# Shaping a nanobody against an RTX toxin-activating acyltransferase

A lone tryptophan stands out at this site on the RTX toxin-activating lysine-acyltransferase from Alphaproteobacteria. It is the only aromatic residue in a patch formed by a beta sheet, flanking helices and loops.

Target: MKAKLAEIRERVQLTVGQVVLAMGNLPRYRSQTLGDLQHLVIEPLLRDRLAIAQARPREGDEGADSPAAGQQATAGIAIWASVSDEVAEKVRDQIKGGVFPTRLSAEDWASGENIWLLDLIAPNRQLATAVLANFKQIAGDKPVSIHPIVARSVDREVLEQMRVKGE

Starting nanobody: QVQLQESGGGLVQAGGSLRLSCAASGSLTSDNIKGWYRQAPGKQRELVAAITTSGSANYANSVKGRFTISRDNAANTVYLQMNSLKPEDTAVYYCNVLDRPPDVGSRLYWGQGTQVTVSS

The predicted pose of the binder on its target:
Amino acid sequence: MKAKLAEIRERVQLTVGQVVLAMGNLPRYRSQTLGDLQHLVIEPLLRDRLAIAQARPREGDEGADSPAAGQQATAGIAIWASVSDEVAEKVRDQIKGGVFPTRLSAEDWASGENIWLLDLIAPNRQLATAVLANFKQIAGDKPVSIHPIVARSVDREVLEQMRVKGE
Amino acid sequence: QVQLQESGGGLVQAGGSLRLSCAASGSLTSDNIKGWYRQAPGKQRELVAAITTSGSANYANSVKGRFTISRDNAANTVYLQMNSLKPEDTAVYYCNVLDRPPDVGSRLYWGQGTQVTVSS
């Protein structure tokens, strides 16, 4: 199925491009290398642990910079893992050790039922908070642990509503 | 390429009912989750209800027993039946779709919202 593989490749390239452009607008990624993209973006993408939130301009946002009419803009990106207790400790150890991006093996990403929100990429706090609120669709009723870098970028009220382990 | 159009909002008295509809245009995979969020003035957007392609639904505690989410996969449409409405249900209601194609990243799409106002 050559045509299907070519379509998948194009969609992956588009997705990576969207995420990289969003990261490029944020100071906290300025020290990240191209090699870090493997762990930041590629691994979660290929393991279905990355979602892009897209939005159209709301009624009343006439003065906001927006893509051309009829196009949806990237509002934010969520990156997560579903991990075993053992892998959750690996994540906590990496946070304690200052390791970023989080380094997980292929098997780690979907190793269990502990949901860890590892990164949340958005241009401002309001959009980050909105994307976090929507993460409930992915997490369902499961409690969500949140990487400290994400927790610092969103409103505390929404963190409490998600019954999360901050930090 | 997916566009969402909400309808069915309006003004209703407390105790009344409304039914919201959201039609999706464009292609969705068979693995998608459709839902409704709401945002009252001065508050954060919150999940109201979500439903999978197979019909499994979840609800915010504040609406359980009063609201019912359903979907018509052939019509690419999701519904929210809202009964026993209260003034605190007043908000803009947003349709949302999470589409989960494998290997290419999931996409969250939003509608532009429909106003629901419940008068006391």

Every structure here is a computed model, and every binding outcome is a prediction rather than a measurement. Numbering is sequential along each chain, not by an antibody scheme.

Initially, the binder's CDR3 loop lies along a target strand, with Ser106 and Leu108 hydrogen-bonding backbone to backbone with the target's Leu50, Ile52 and Gln54. The binder's framework residues Tyr37 and Trp110 meet the target helix bearing Asn134. Each round alters the incumbent, the best design so far.

## Round 1: L28I+L98W

The L28I+L98W change seems to help predicted binding, and both replacements are kept. In the binder's CDR3, Leu98 touches only the target's Ile138, whereas the broad ring of Trp98 also reaches the target's Trp80 and Gln137. Binder position 28, in CDR1, makes no lasting contact either way. Tryptophan is the likelier contributor, though the pairing prevents firm credit.

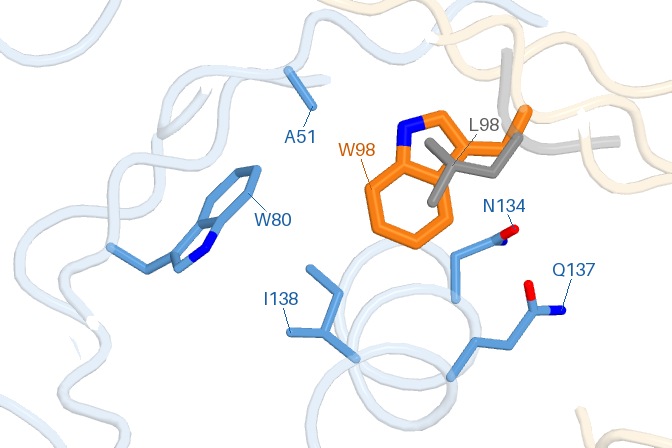
L98W near target Trp80, Gln137 and Ile138, with the old side chain gray, the new one orange and target residues blue. Each close-up shows one of several predicted models, with close polar atoms joined by dashes; the description keeps to bonds found in a majority of the models.

## Round 2: V104Y

The V104Y replacement reduces predicted affinity, so valine stays. The binder's Val104 rests against Arg11 and Val12 on the target's first helix. Tyrosine keeps these contacts and adds the target's Ile8, but the binder's Ser106 loses a hydrogen bond to the backbone of target Leu50. The bulky ring may disturb how the loop sits.

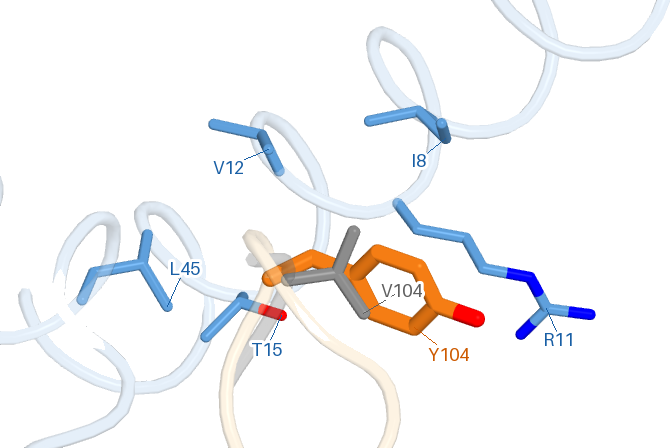
V104Y beside target Ile8, Arg11 and Val12.

## Round 3: L108F

L108F versus the incumbent gives the predicted advantage to the variant, which takes over. The binder's Leu108 lies between the target's strand and helix, touching Ala51, Ala53 and Asn134. Phenylalanine preserves those contacts and the backbone pairing while extending to target Ile138. The small alanines probably leave a hollow that a flat, nonpolar ring fills better.

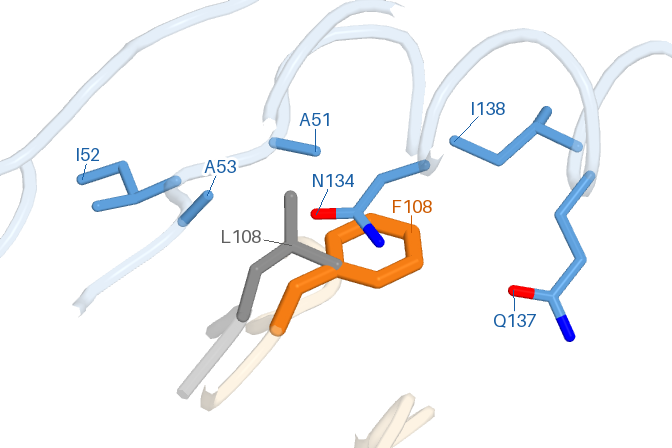
L108F among target Ala51, Ala53, Asn134 and Ile138.

## Round 4: S27I

With S27I, the modelled interaction is essentially undisturbed, and serine is retained. The binder's Ser27, in CDR1, has no persistent partner, and isoleucine only grazes the target's Glu7 and Arg11. A nonpolar group brushing charged residues probably buries too little to matter.

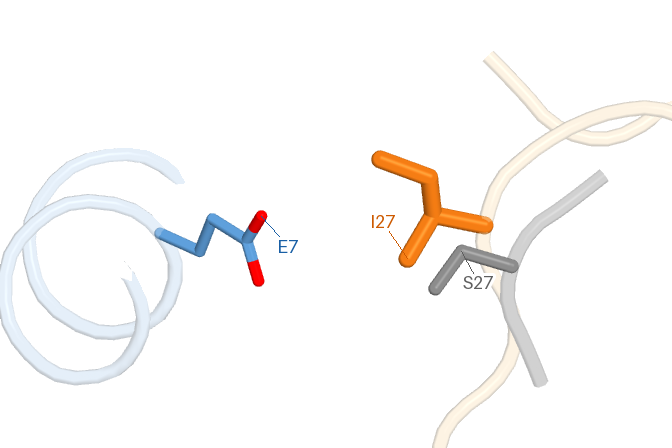
S27I near target Glu7.

## Round 5: S106R

The S106R form is predicted to perform better than the incumbent and replaces it. The binder's Ser106 engages the target through backbone hydrogen bonds. Arginine continues the strand pairing, forms a salt bridge with target Asp48, and lies against the target's Ala51, Trp80 and Ile138. Its long stem and charged tip appear to suit this mixed surface, despite the nearby positive charge of target Arg49.

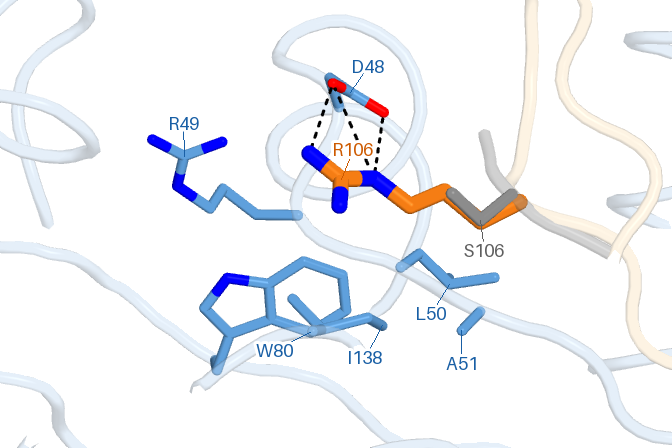
S106R with target Asp48, Arg49, Ala51, Trp80 and Ile138.

## Round 6: P101T+D103E

The outcome of P101T+D103E is no real change in predicted binding, and neither is kept. The binder's Pro101 skims target Arg11, a touch that threonine loses. The binder's Asp103 forms a salt bridge with that arginine, while Glu103 pairs with target Lys4 instead, close to the like charge of target Glu7. Trading one ion pair for another may leave the balance even.

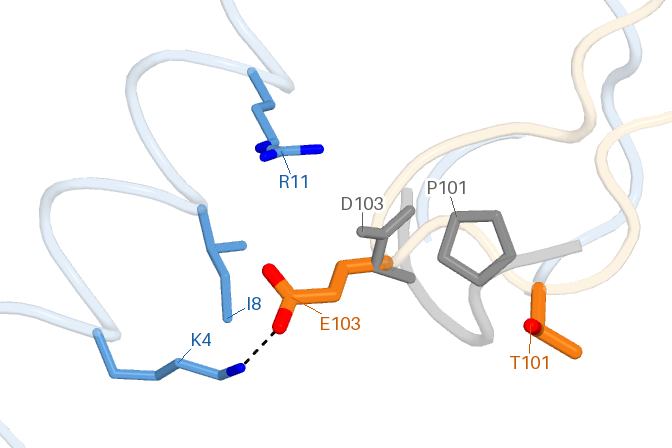
P101T+D103E near target Lys4, Ile8 and Arg11.

## Round 7: R106V

The R106V change seems to hurt predicted binding badly, so arginine remains. The binder's Val106 still pairs with the target strand and touches target Ala51, but it cannot bridge to Asp48 or reach Trp80 and Ile138 on the target. Since the backbone pairing survives, the large loss points to arginine's reach and charge.

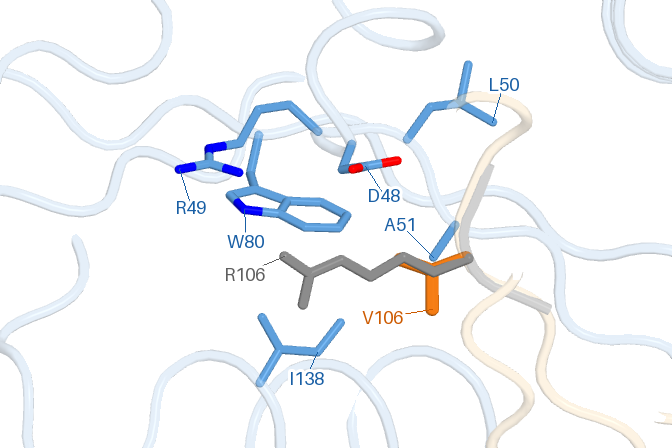
R106V with target Asp48, Ala51, Trp80 and Ile138.

## Round 8: W98F

The W98F replacement is neutral for predicted affinity, and tryptophan stays. The binder's Trp98 now leans on target Gln137, whereas phenylalanine leans on neighboring Ile138. Either aromatic ring appears able to cover this part of the helix.

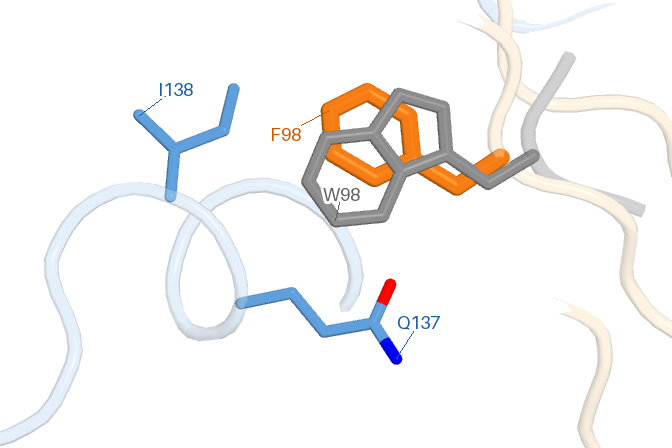
W98F beside target Gln137 and Ile138.

## Round 9: D103S

D103S versus the incumbent leaves the predicted advantage with the incumbent. The binder's Ser103 gives up the salt bridge to target Arg11 and instead hydrogen-bonds with the target's Leu46 backbone and Asp48. Meanwhile, the binder's Arg106 loses touch with target Ile138. The cost may lie in this rearrangement as much as in the missing charge.

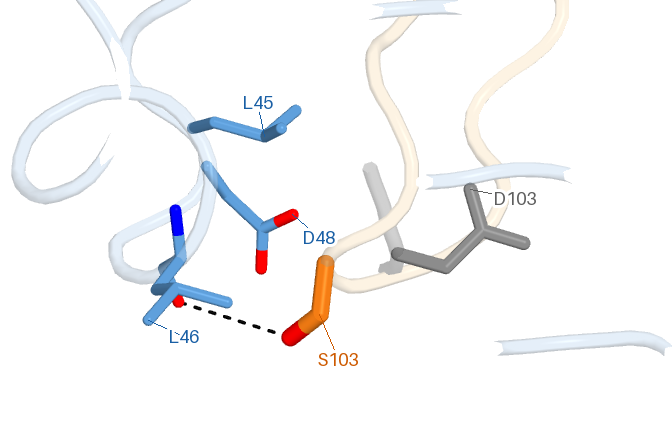
D103S near target Leu45, Leu46 and Asp48, with the old binder laid onto the new pose.

## Round 10: P101G+D103R+V104I

With P101G+D103R+V104I, the modelled interaction is reinforced, and all three are carried forward. The binder's Gly101 loses proline's light touch on target Arg11, and Arg103 abandons the salt bridge there, merely brushing target Asp48. The binder's Ile104 keeps valine's contact with target Leu45 but not Val12.

These contacts do not explain the gain. The loop may settle differently, since the binder's Pro102 and the Gly105 backbone now engage target Arg11. Evidently an acid at binder position 103 is not essential.

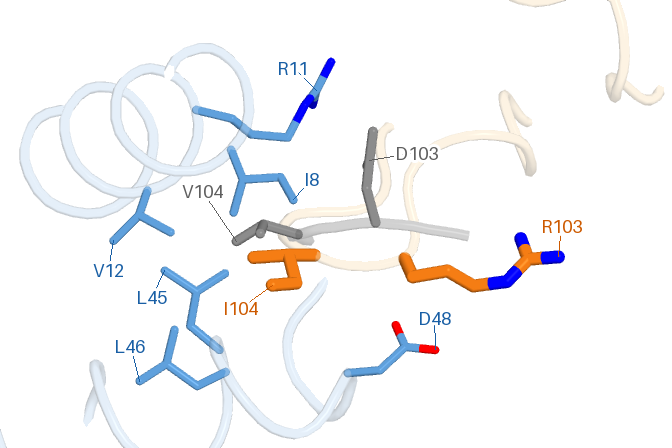
D103R+V104I near target Arg11, Val12, Leu45 and Asp48.

## Round 11: T29S+N58K+P102A

The T29S+N58K+P102A form is predicted to outperform the incumbent and succeeds it. Binder positions 29 and 58, in CDR1 and CDR2, stay clear of the target before and after, and Ala102 loses proline's contact with target Arg11. Elsewhere, the binder's Ile104 meets that arginine, while its Tyr37 and Gln44 gain target Ala133 and Lys136, respectively. The benefit looks indirect and cannot be assigned to one replacement.

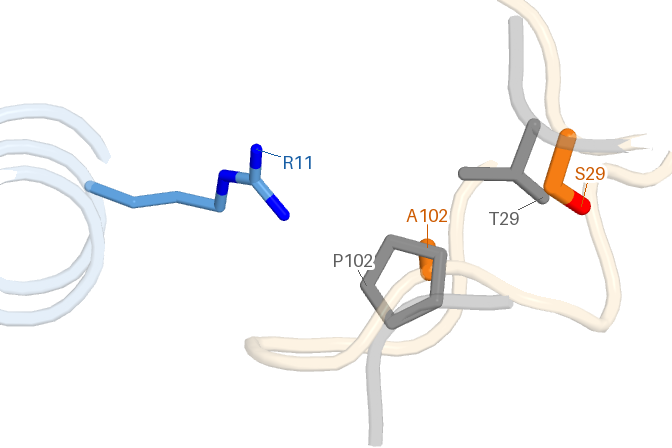
T29S+P102A, with target Arg11.

## Round 12: R107L+F108Q

The outcome of R107L+F108Q is a large loss of predicted binding, and the pair is dropped. In the incumbent, Arg107 hydrogen-bonds to target Thr15, and Phe108 fills the space between the target's strand and helix. The variant cannot be placed reliably, so its contacts are unknown. Losing a hydrogen bond donor and making a nonpolar anchor polar could each contribute.

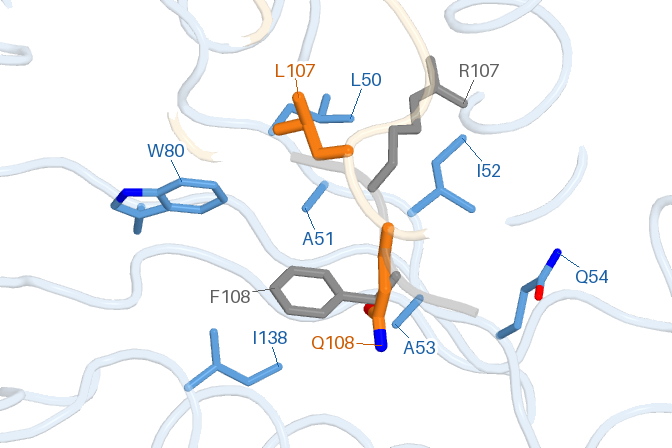
R107L+F108Q near target Ala51, Ile52, Ala53 and Ile138.

## Round 13: W98L+R106S+F108L

The W98L+R106S+F108L change seems to hurt predicted binding severely and is discarded. It restores three of the binder's starting residues. Leu98 loses target Gln137 and Ile138, Ser106 retains only backbone pairing, and the Leu108 side chain touches just target Ala53. None now reaches target Ile138, suggesting that strand pairing needs large side chains covering the adjacent surface.

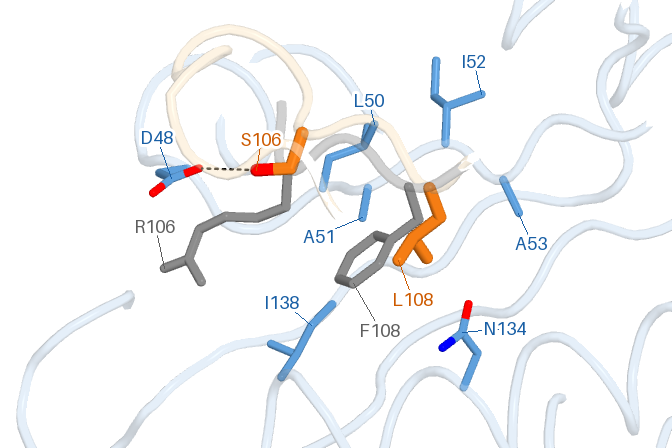
R106S+F108L with target Asp48, Ala51, Ala53 and Ile138.

## Round 14: R103K+G105L+R106Y

The R103K+G105L+R106Y combination reduces predicted affinity and is not kept. The binder's Lys103, like arginine, only grazes target Arg11. Its Leu105 meets target Thr15 and Ile52, where glycine skimmed Leu45 and Leu50, but its Ile104 loses target Arg11 and Leu45. The binder's Tyr106 covers the same surface as arginine, yet lacks the salt bridge to target Asp48 and the pairing with Leu50. Lost charge or a crowded loop could be responsible.

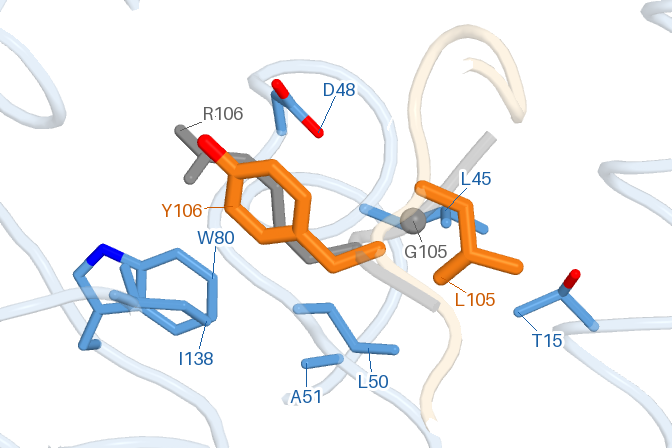
G105L+R106Y near target Thr15, Asp48, Trp80 and Ile138.

## Round 15: Y109G

Y109G versus the incumbent gives a large predicted advantage to the incumbent, which stands. The binder's Tyr109 rests on target Gln54, which glycine scarcely reaches, and the binder's Trp98 also loses target Gln137. The penalty is striking for so modest a contact. Glycine's flexibility may additionally loosen the segment that pairs with the target strand.

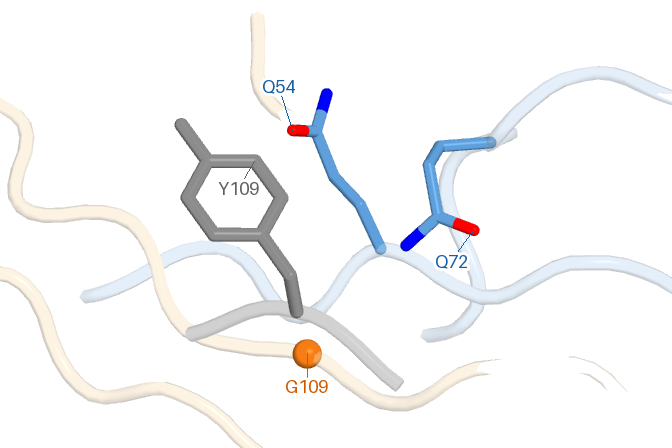
Y109G beside target Gln54 and Gln72.

## Round 16: R103G+R107E

With R103G+R107E, the modelled interaction is undermined, so both arginines stay. Binder position 103 only brushes target Arg11 in either form. The binder's Glu107 exchanges arginine's hydrogen bond to target Thr15 for a salt bridge with target Arg11. An attractive new ion pair thus need not improve a design, although the added glycine could share the blame.

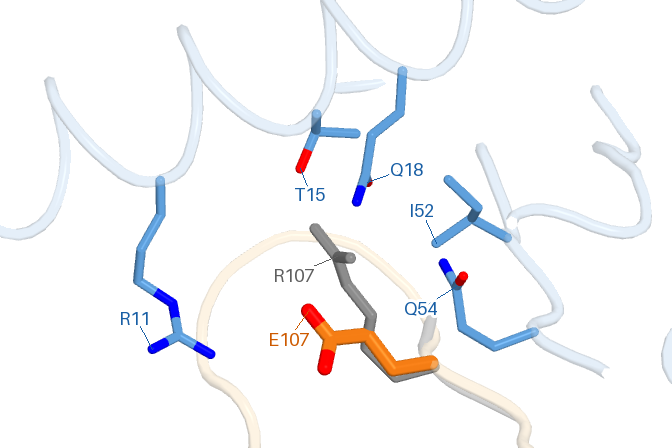
R107E near target Arg11, Thr15 and Gln18.

## Round 17: R106N+F108Y+Y109H

The R106N+F108Y+Y109H form is predicted to perform far worse than the incumbent and is set aside. No dependable bound arrangement emerges. On chemical grounds, the binder's Asn106 lacks the charge to pair with target Asp48, Tyr108 brings a hydroxyl toward a largely nonpolar hollow, and His109 offers target Gln54 a smaller ring. Their effects cannot be separated.

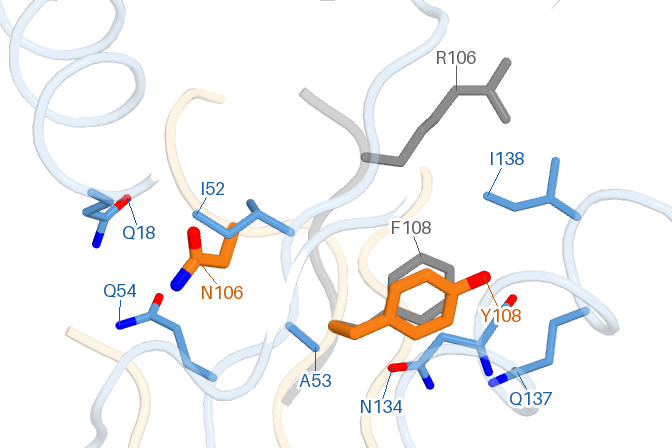
R106N+F108Y near target Ala53, Asn134 and Ile138, with the variant laid onto the earlier design's pose.

## Round 18: F108G

The outcome of F108G is a loss of predicted binding, so phenylalanine stays. The binder's Gly108 still pairs with the backbone of target Ile52 and Gln54, but the ring's contacts with target Ala51, Ala53, Asn134, Gln137 and Ile138 vanish. This supports the inference that filling the hollow adds to what the backbone provides.

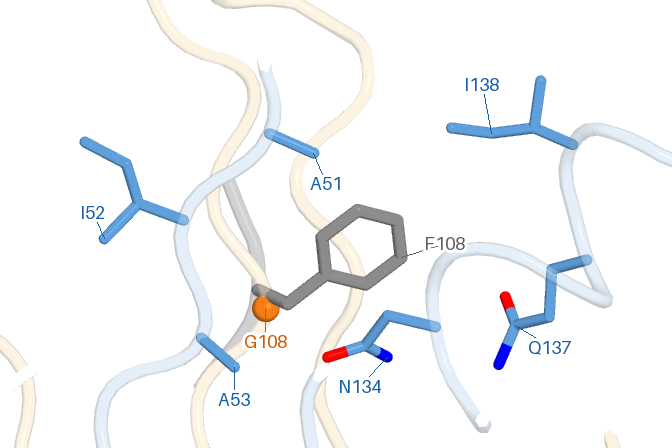
F108G among target Ala51, Ala53, Asn134 and Ile138.

## The resulting design

The best design is the one from round 11, carrying L28I+T29S+N58K+L98W+P101G+P102A+D103R+V104I+S106R+L108F. It is predicted to bind far better than the starting nanobody, and its interface is modelled with confidence.

Final nanobody: QVQLQESGGGLVQAGGSLRLSCAASGSISSDNIKGWYRQAPGKQRELVAAITTSGSAKYANSVKGRFTISRDNAANTVYLQMNSLKPEDTAVYYCNVWDRGARIGRRFYWGQGTQVTVSS

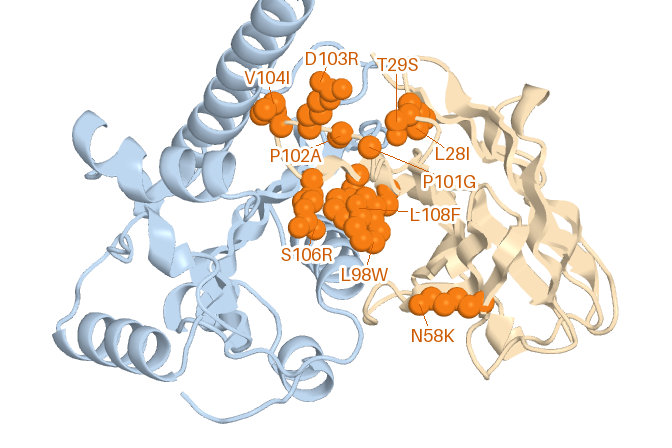
The whole final complex, with the target pale blue, the binder pale orange and side chains that differ from the start as orange spheres.

## What this target wants

The predictions favor a CDR3 that pairs with the target's strand from Leu50 to Gln54 and covers the neighboring surface with large side chains. Binder position 106 does best with arginine, which reaches the target's Asp48, Trp80 and Ile138. Position 108 prefers phenylalanine over the target's alanines, position 109 favors keeping tyrosine against target Gln54, and position 98 accepts tryptophan or phenylalanine near target Gln137 and Ile138.

With less certainty, the models favor an aliphatic residue at binder position 104, near target Val12 and Leu45, and arginine at 107 for target Thr15. The binder's framework residues Tyr37, Gln44 and Trp110 extend the interface, though none is varied here. Positions 101 to 103 seem to act through loop shape, and CDR1 contributes little direct contact.

The predictions argue against short side chains at binder position 106, glycine at 108 or 109, and tyrosine at 104. They also warn against assuming that an extra contact or salt bridge means stronger binding.